# Interface mutations in a minibinder against a DUF1569 domain-containing protein

The target is a DUF1569 domain-containing protein from Planctomycetota.

Target sequence: MPVNTKTCLRRKIEYTSLDELVADAERLVAADAPTTGNWSKGQILDHVASVMEMTIDGFPMNVNWFVRFISRNVMFERFLKNGMPSGFKPSKSVAQKIMPKETDVLPALAHLRTAVERLKQLDHHVDHAFFGDLTADQARAINRRHAELHMSFIAES

Starting binder sequence: DSELEEAVFEFLARFGDYDDEEILEILEEAVRFVEKEAKKGRMSPEEARVKLRIAYATIERLRR

A model of the two together, with the target as the first chain:
């Protein structure tokens, strides 16, 4: 039975760097920390890594222009300042394209390390499917907020 | 008109886990943003009219 992600127990996280995210992921994997939401730990890590790569390389879909307009001009700065809420989720068609595959935890952690290194090295503007044109710093910041949302479903050990 | 209805549908589908009060707040902020950008000349009047039409249509749908 699916868990209501708006009401389930979650950690409160704020990462100040992408290295802090990787350190948190490594610690939780080593401790075999359980999850509280609908995804396994491997799915969480792989999804976070994949969205970082899509931010750099392009997302596999187009987002409706009005949704992009609202996301960029109303939501982006709120998310950077306050974090991403669990209610900001993709439409059904978008979700099917970015849904995490079942992934073992260790390969997912390795994928996250690689994606983080790519994102740290990013040195140009990107076109984000939801948030439009972003500087490299903005791309790193929004991915930290996105990671916080999903990592919050992995419990403290 | 089908373009308006599609935009309203896609917006509501994206924000489907937000309650109506949250969505109304988002749309009201969007209206203020559009009006500000148009007044300052950073958004054409035609672009502003399209965006406001969608925002108000969505607000009206939520209040039914």
């Amino acid at each position: 039975m699916p868990v209501n992600t708006k009401t389930c127990l979650r950690r409160k996280i704020e990462y100040t760097s992408l290295d802090e995210l990787v350190a948190d992921a490594e610690r939780l994997v080593a401790a075999d920390a359980p999850t509280t939401g609908n995804w396994s730990k491997g799915q969480i890590l792989d999804h976070v890594a994949s969205v970082m790569e899509m931010t750099i390389d392009g997302f596999p879909m187009n987002v409706n222009w009005f949704v992009r307009f609202i996301s960029r001009n109303v939501m982006f700065e709120r998310f950077l300042k306050n974090g991403m809420p669990s209610g900001f989720k993709p439409s059904k068609s978008v979700a099917q394209k970015i849904m995490p595959k079942e992934t073992d935890v260790l390969p997912a952690l390795a994928h996250l390390r690689t994606a983080v290194e790519r994102l740290k090295q990013l040195d140009h503007h990107v076109d984000h499917a939801f948030f439009g044109d972003l500087t490299a710093d903005q791309a790193r910041a929004i991915n930290r907020r996105h990671a916080e949302l999903h990592m919050s479903f992995i419990a403290e050990s | 008109d089908s373009e308006l209805e599609e935009a309203v549908f896609e917006f509501l589908a994206r924000f489907g886990d937000y309650d109506d009060e949250e969505i109304l707040e988002i749309l009201e902020e969007a209206v203020r943003f559009v009006e500000k950008e148009a007044k300052k000349g950073r958004m054409s009047p035609e672009e502003a009219r399209v965006k406001l039409r969608i925002a108000y249509a969505t607000i009206e749908r939520l209040r039914r």

All structures and binding outcomes described here come from computation, and none has been measured.

## Contacts along binder helices 1 and 3

The first candidate, Arg14Lys/Val50Ser, is predicted to be severely damaging. In the starting binder, Arg14 of helix 1 lies against target Val67, Phe88, Lys89, Pro90 and Phe130 and hydrogen-bonds to the Lys89 backbone, while Val50 of helix 3 touches target Trp65. Neither replacement holds a stable contact, and the binder moves on the target. Lysine lacks the broad guanidinium group and serine offers little nonpolar surface, so either mutation could be responsible.

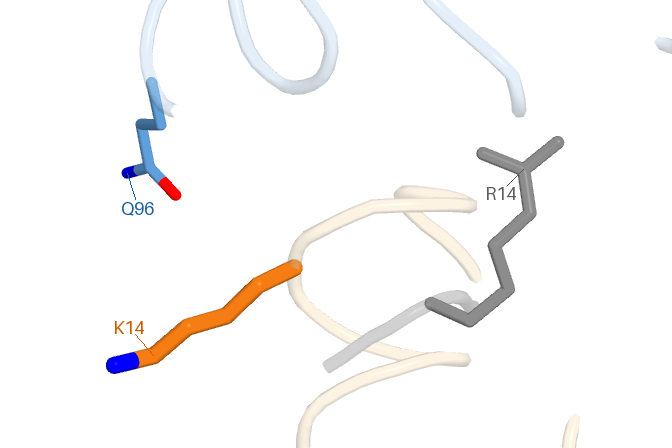
Arg14Lys near target Gln96, with the old binder superposed on the new pose; the old side chain is gray, the new one orange and the target residue blue. Each close-up shows one of several predicted models, with close polar atoms joined by dashes; some don't hold up in repeat predictions, and the text doesn't count them.

Lys51Arg makes the starting binder less likely to bind, by the model. Both side chains rest against target Trp65 and Phe69. Elsewhere, binder Glu10 gains a hydrogen bond to target Asn64, and binder Arg14 stops packing against target Lys89. These small differences do not clearly explain the result.

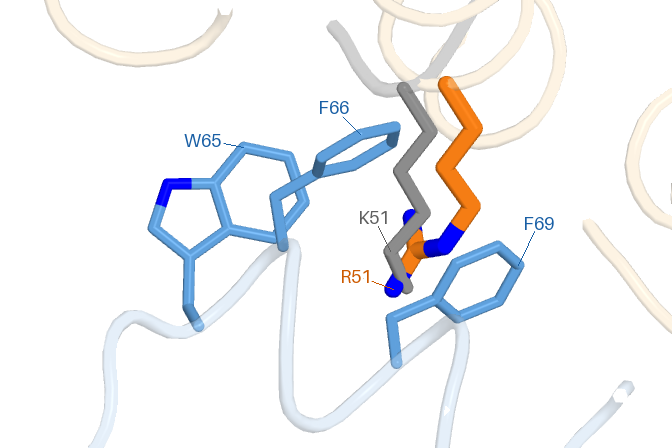
Lys51Arg beside target Trp65, Phe66 and Phe69.

For Phe11Trp/Met43Leu, the prediction is strongly damaging. Binder Phe11 originally packs against target Phe66 and Ile70, and binder Met43, in a loop, against target Phe69. The candidate cannot be placed reliably on the target. The larger indole may not fit the space around position 11, although its effect is not separated from that of Met43Leu.

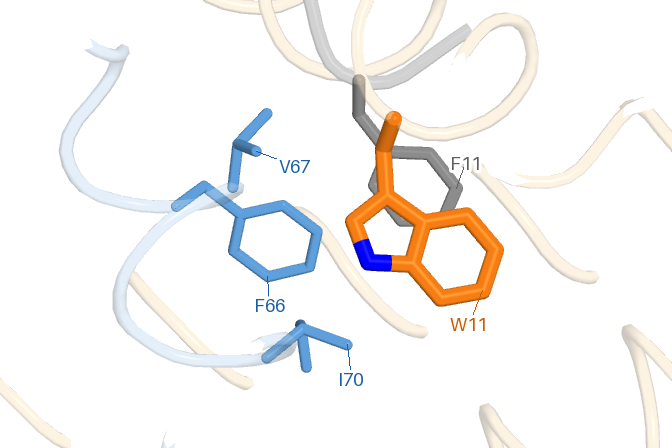
Phe11Trp with target Phe66, Val67 and Ile70.

The Phe11Leu/Ile26Glu candidate is far less likely to bind, by the model. Again no dependable binding mode emerges. Leucine removes the ring that meets target Phe66 and Ile70, and glutamate puts a charge where Ile26, on binder helix 2, touches target Met75. Either change could plausibly disrupt this hydrophobic surface.

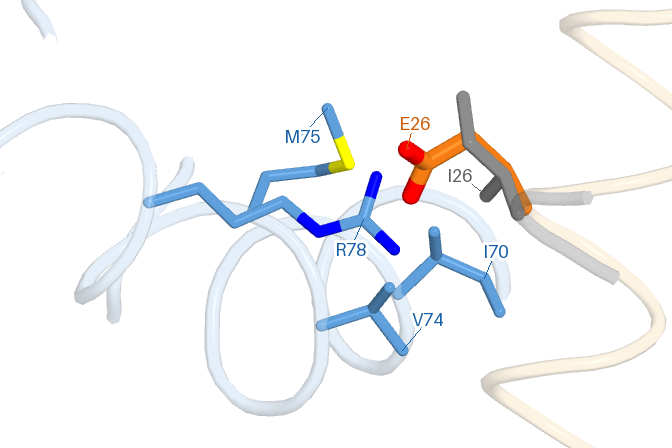
Ile26Glu, superposed on the earlier design's pose, with target Ile70, Val74, Met75 and Arg78.

Arg14Glu/Val50Leu is predicted to be advantageous and becomes the parent sequence, on which subsequent candidates are built. Binder Glu14 keeps the contacts with target Val67 and Phe130, but exchanges arginine's hydrogen bond to target Lys89 for hydrogen bonds to the backbone and side chain of target Ser91. A carboxylate is well suited to accept from both an amide and a hydroxyl. Binder Leu50 stays on target Trp65 with a larger nonpolar side chain. The gain cannot be assigned to either mutation alone.

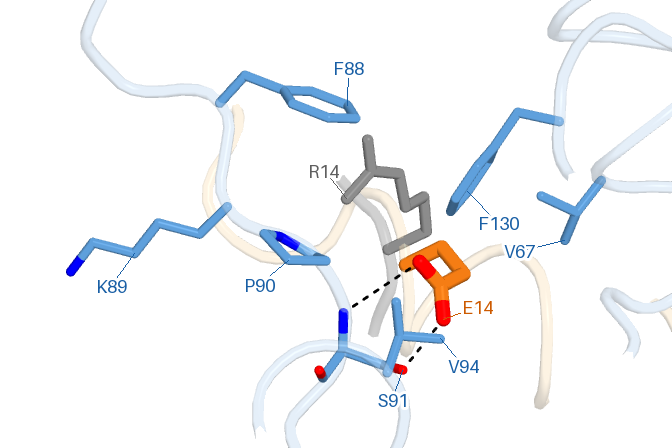
Arg14Glu among target Val67, Phe88, Lys89, Pro90, Ser91 and Phe130.

## Binder helix 2 and the hydrophobic center

With Glu25Phe, the binder is less likely to bind than the parent sequence, by the model. Glu25 on helix 2 only grazes target Arg78, whereas phenylalanine packs against it. However, binder Glu3 loses a hydrogen bond to target Trp65, and binder Ala7 and Glu29 lose their packing against target Phe66 and Val74, respectively. An acidic residue may be a better neighbor for this arginine, even with little direct contact.

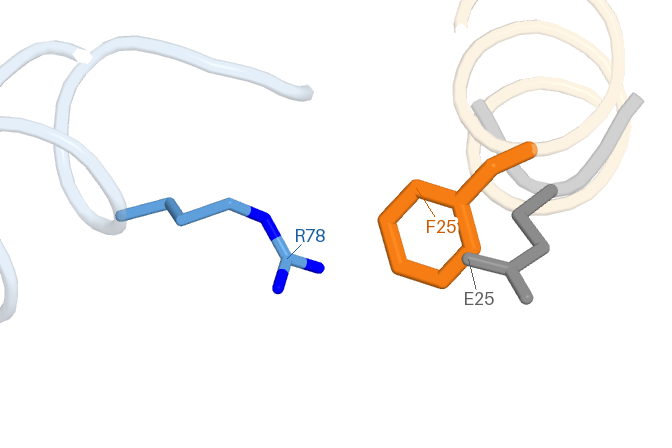
Glu25Phe next to target Arg78.

Together, Phe11Ile/Phe33Leu are predicted to be highly damaging. Binder Ile11 retains target Phe66 but loses Ile70, and binder Leu33 retains target Asn73 but loses Phe69. The hydrogen bond from binder Glu14 to the target Ser91 backbone also disappears. Both mutations replace a ring with a shorter aliphatic group, which probably covers less of the target's nonpolar surface.

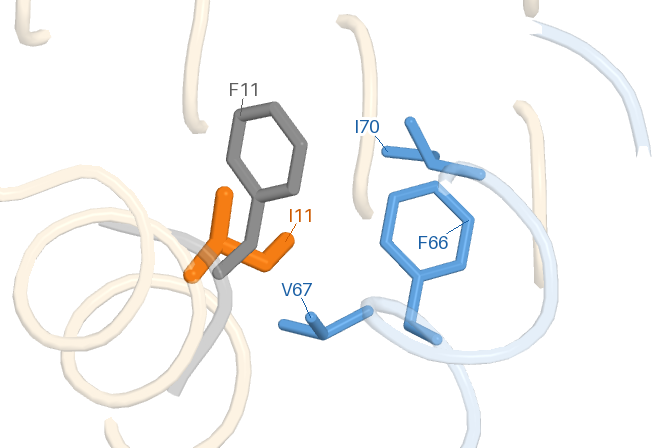
Phe11Ile facing target Phe66, Val67 and Ile70.

## The target loop around Ser91

Glu14Asp/Asp17Phe leaves the binder much less likely to bind, by the model. Binder Asp14 only brushes target Val67 and Ser91, without the hydrogen bonds that glutamate makes. In the binder loop, Asp17 contacts target Lys89 and forms a backbone hydrogen bond to target Lys6; Phe17 gives up both and lies against target Pro85 instead. Polar contacts are thus lost at both mutated sites.

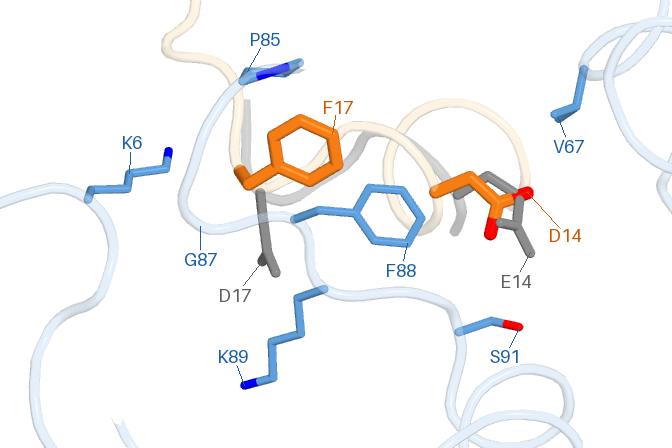
Glu14Asp/Asp17Phe with target Lys6, Val67, Pro85, Lys89 and Ser91.

On its own, Glu14Asp is predicted to be damaging. Aspartate contacts target Asn64 in place of Val67, Ser91 and Phe130. Because the charge is unchanged, the likely cause is reach: a side chain shorter by one methylene appears unable to hydrogen-bond to Ser91. The penalty is smaller than for the preceding pair, suggesting that Asp17Phe adds to the damage there.

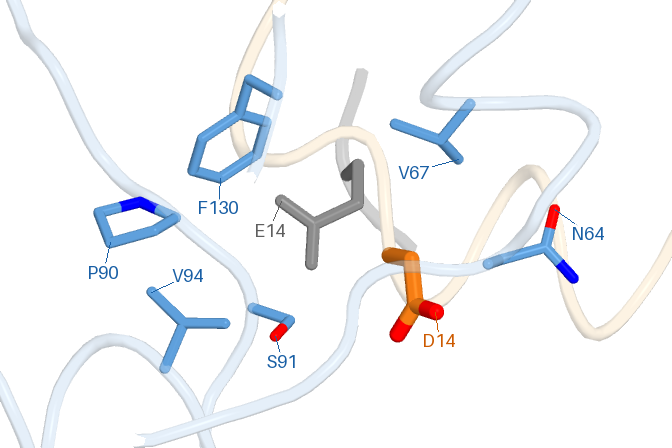
Glu14Asp with target Asn64, Val67, Pro90, Ser91 and Phe130.

## Target Trp65 and the interface rim

Ile54Val yields a candidate that is more likely to bind, by the model, and it joins Arg14Glu/Val50Leu in the parent sequence. Like isoleucine, valine at this helix 3 position contacts target Trp65 and Phe66. The new packing appears elsewhere, with binder Ala7 meeting target Trp65, binder Phe15 meeting target Ile70 and binder Leu27 meeting target Phe66. The smaller side chain may let the target's aromatic rings settle more closely among the binder helices.

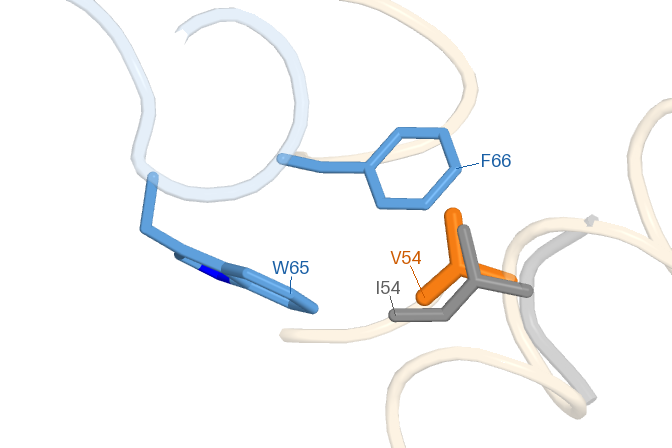
Ile54Val against target Trp65 and Phe66.

Glu3Arg is predicted to be tolerated, with no advantage, and is not retained. Glu3, near the start of binder helix 1, hydrogen-bonds to target Trp65, whereas arginine makes only marginal contact with it. That hydrogen bond seems to contribute little, as is common where water can compete.

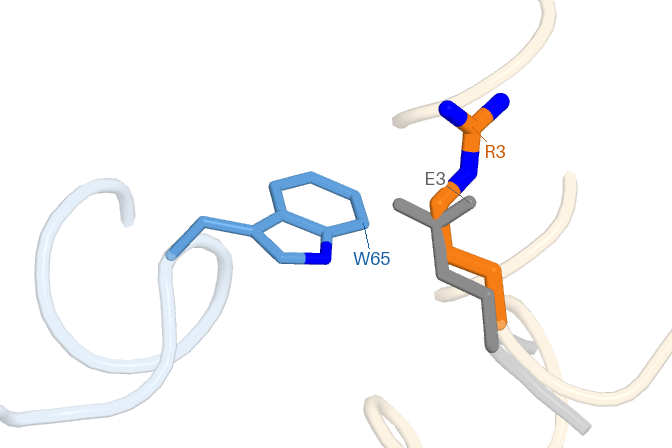
Glu3Arg near target Trp65.

A binder carrying Asp17Gly is about as likely to bind as the parent sequence, by the model, and the mutation is not kept. Glycine loses the packing against target Gly87 and Lys89, along with the Lys89 salt bridge, but preserves the backbone hydrogen bond to target Lys6. The aspartate side chain therefore appears dispensable in this background.

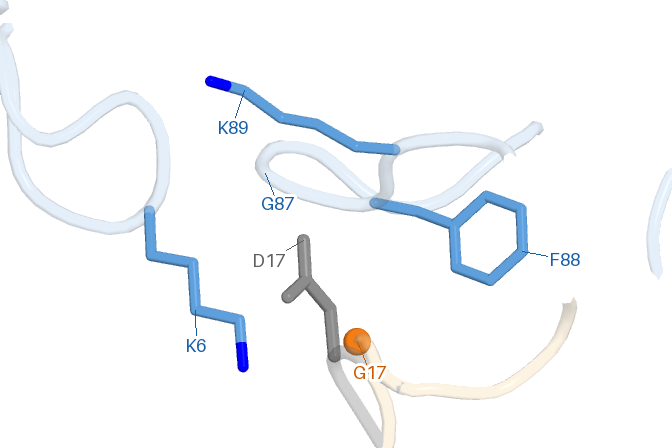
Asp17Gly with target Lys6, Gly87, Phe88 and Lys89.

## Binder helix 3 around Lys51

The pair Leu24Ile/Lys51Arg is predicted to be neutral, leaving the parent sequence unchanged. Binder position 24 has no persistent target contact with either side chain, and Arg51 keeps lysine's packing against target Trp65 and Phe69. Binder Glu25 gains a salt bridge to target Arg78 while binder Phe15 loses target Ile70 and Phe88, changes that may offset each other.

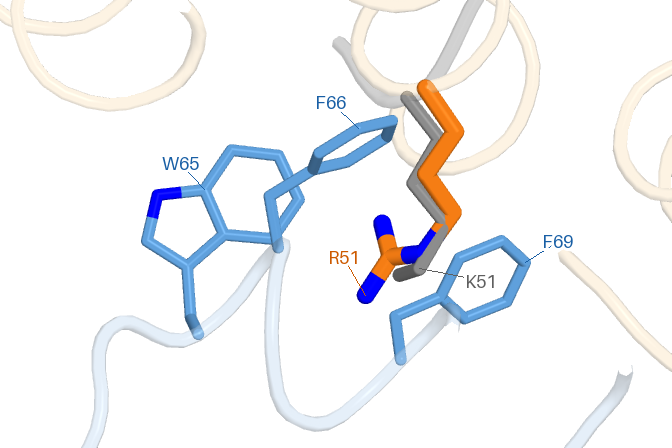
Lys51Arg alongside target Trp65, Phe66 and Phe69.

Introduced alone into the current parent sequence, Lys51Arg is predicted to be tolerated and is not carried forward. The contacts with target Trp65 and Phe69 persist, as expected for long cationic side chains that can both lie along aromatic rings. The same mutation is predicted to be damaging in the starting binder, so its effect seems to depend on the surrounding sequence.

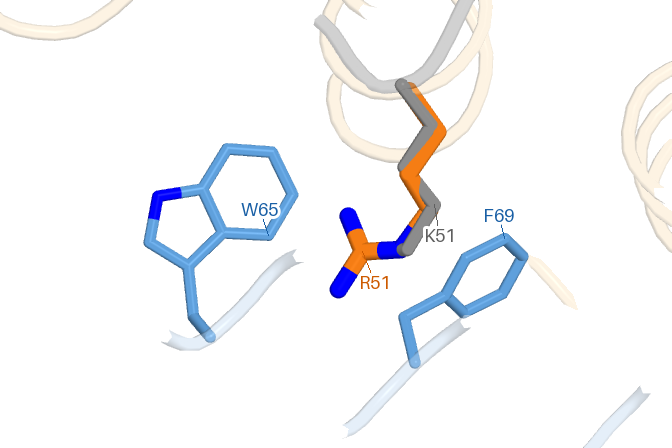
Lys51Arg with target Trp65 and Phe69.

Arg49Glu makes binding neither more nor less likely, by the model, and Arg49 is kept. Neither residue at this helix 3 position engages the target steadily, which probably explains why the charge can be reversed. Binder Phe15 loses its contact with target Phe88 at no evident cost.

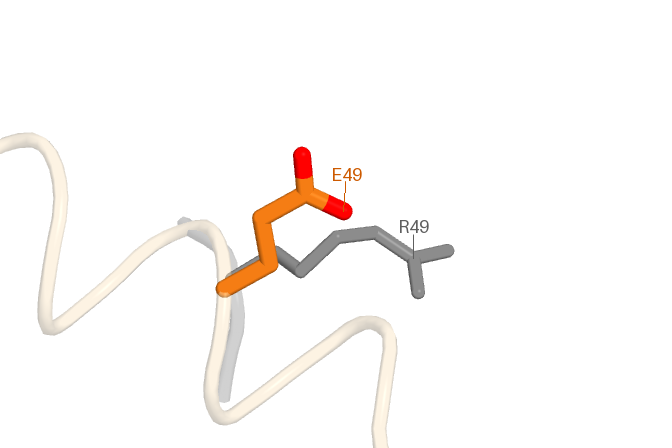
Arg49Glu, with no target residue close enough to be drawn.

## Binder helix 1 and its surroundings

Ala13Lys/Asp17Gly is predicted to be severely damaging. Binder Ala13 lightly touches target Ser91, whereas Lys13 finds no stable partner; Gly17 keeps the backbone hydrogen bond to target Lys6. The binder shifts, with its Phe11 leaving target Phe66 and meeting Val67, and its Ala7 and Glu10 losing target Trp65 and Asn64, respectively. Since Asp17Gly alone is tolerated, the inference is that Ala13Lys is responsible, either by itself or in combination with the more flexible glycine loop.

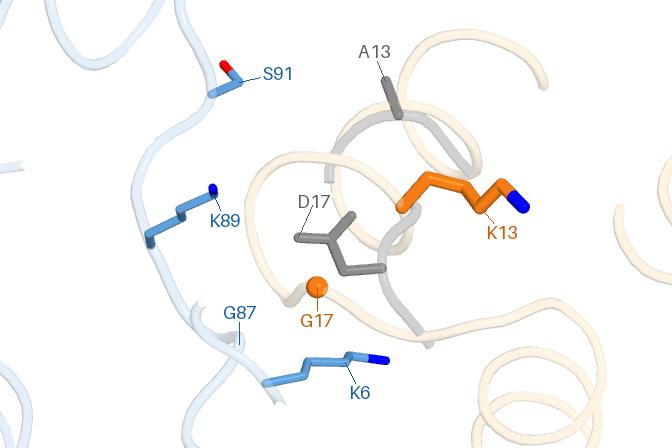
Ala13Lys/Asp17Gly near target Lys6, Gly87, Lys89 and Ser91.

The Glu10Asp/Ala55Ile candidate is less likely to bind, by the model. Binder Asp10 keeps the contact with target Asn64 and adds a hydrogen bond, and binder Ile55 packs against target Phe66, which alanine scarcely reaches. Binder Phe11 and Phe15 also gain target Val67, but binder Phe15, Leu27 and Leu50 lose target Ile70, Phe66 and Trp65, respectively. Added bulk at position 55 may displace neighboring contacts, although neither mutation is tested alone.

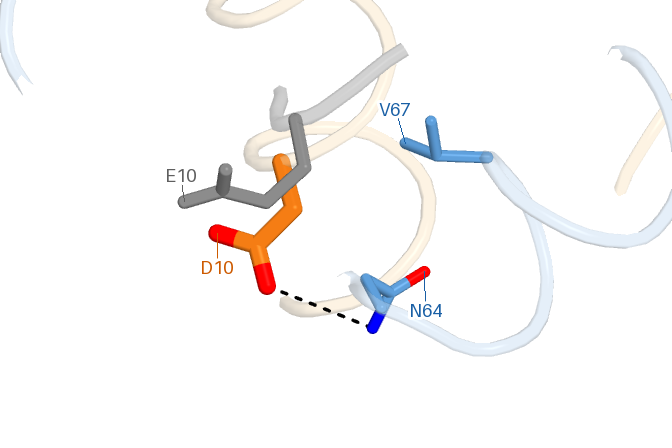
Glu10Asp beside target Asn64 and Val67.

Leu4Val/Lys51Arg is predicted to be tolerated and does not replace the parent sequence. Neither leucine nor valine at binder position 4 makes a lasting target contact, and binder Arg51 again lies against target Trp65 and Phe69 as lysine does. This agrees with the neutral result for Lys51Arg alone in this background.

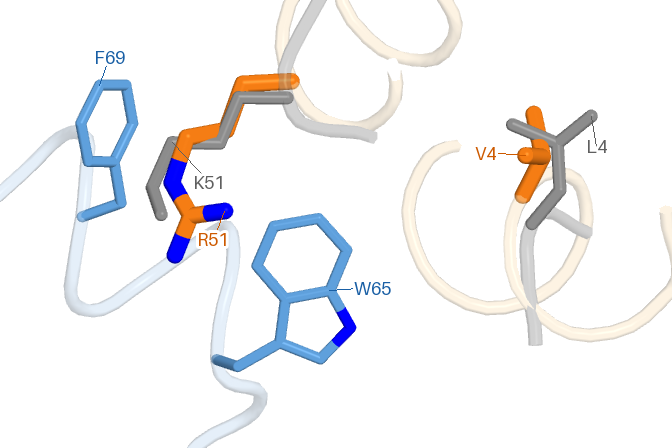
Leu4Val/Lys51Arg with target Trp65 and Phe69.

## The interface as a whole

The best design overall carries Arg14Glu/Val50Leu/Ile54Val. It is far more likely to bind than the starting binder, by the model, and its interface is predicted with confidence.

Final binder sequence: DSELEEAVFEFLAEFGDYDDEEILEILEEAVRFVEKEAKKGRMSPEEARLKLRVAYATIERLRR

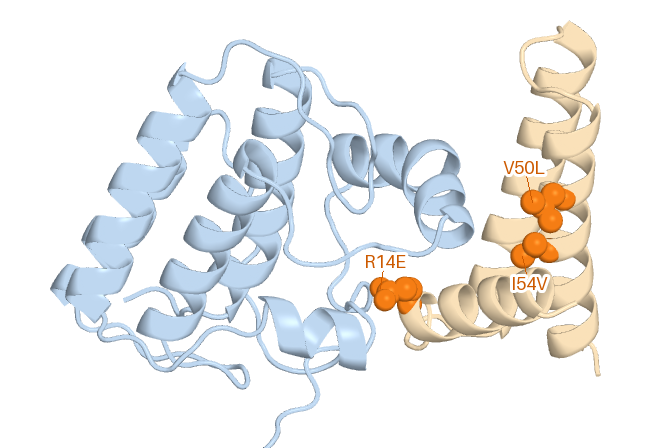
The final complex, with the target pale blue, the binder pale orange and the side chains of Arg14Glu/Val50Leu/Ile54Val as orange spheres.

The predictions favor a binder that closely covers the target's hydrophobic helical surface at Trp65, Phe66, Phe69, Ile70 and Met75. Binder Phe11, Phe15, Tyr18 and Phe33 supply the aromatic contacts, supported by nonpolar Ile26, Leu27, Val34 and Met43. Phenylalanine is the safest choice at position 11, since every candidate replacing it fares much worse, though each also carries a second mutation. Against target Trp65 and Phe66, valine is favored over isoleucine at binder position 54, with Leu50 and Lys51 alongside on Trp65.

At the target's Ser91 loop, the predictions favor glutamate at binder position 14, introduced together with Leu50 and apparently long enough to make hydrogen bonds that aspartate misses. Binder position 17 accepts aspartate or glycine, both of which keep the backbone hydrogen bond to target Lys6, and binder positions 3, 4, 24 and 49 tolerate the mutations tried.

The predictions argue against shortening binder Glu14 or replacing Glu25 with phenylalanine. With the lesser certainty of paired mutations, they also disfavor lysine at binder position 13 or 14, phenylalanine at 17, polar residues at 26 or 50, and added bulk at 55. A new local contact is not sufficient reason to keep a mutation when the surrounding packing is lost.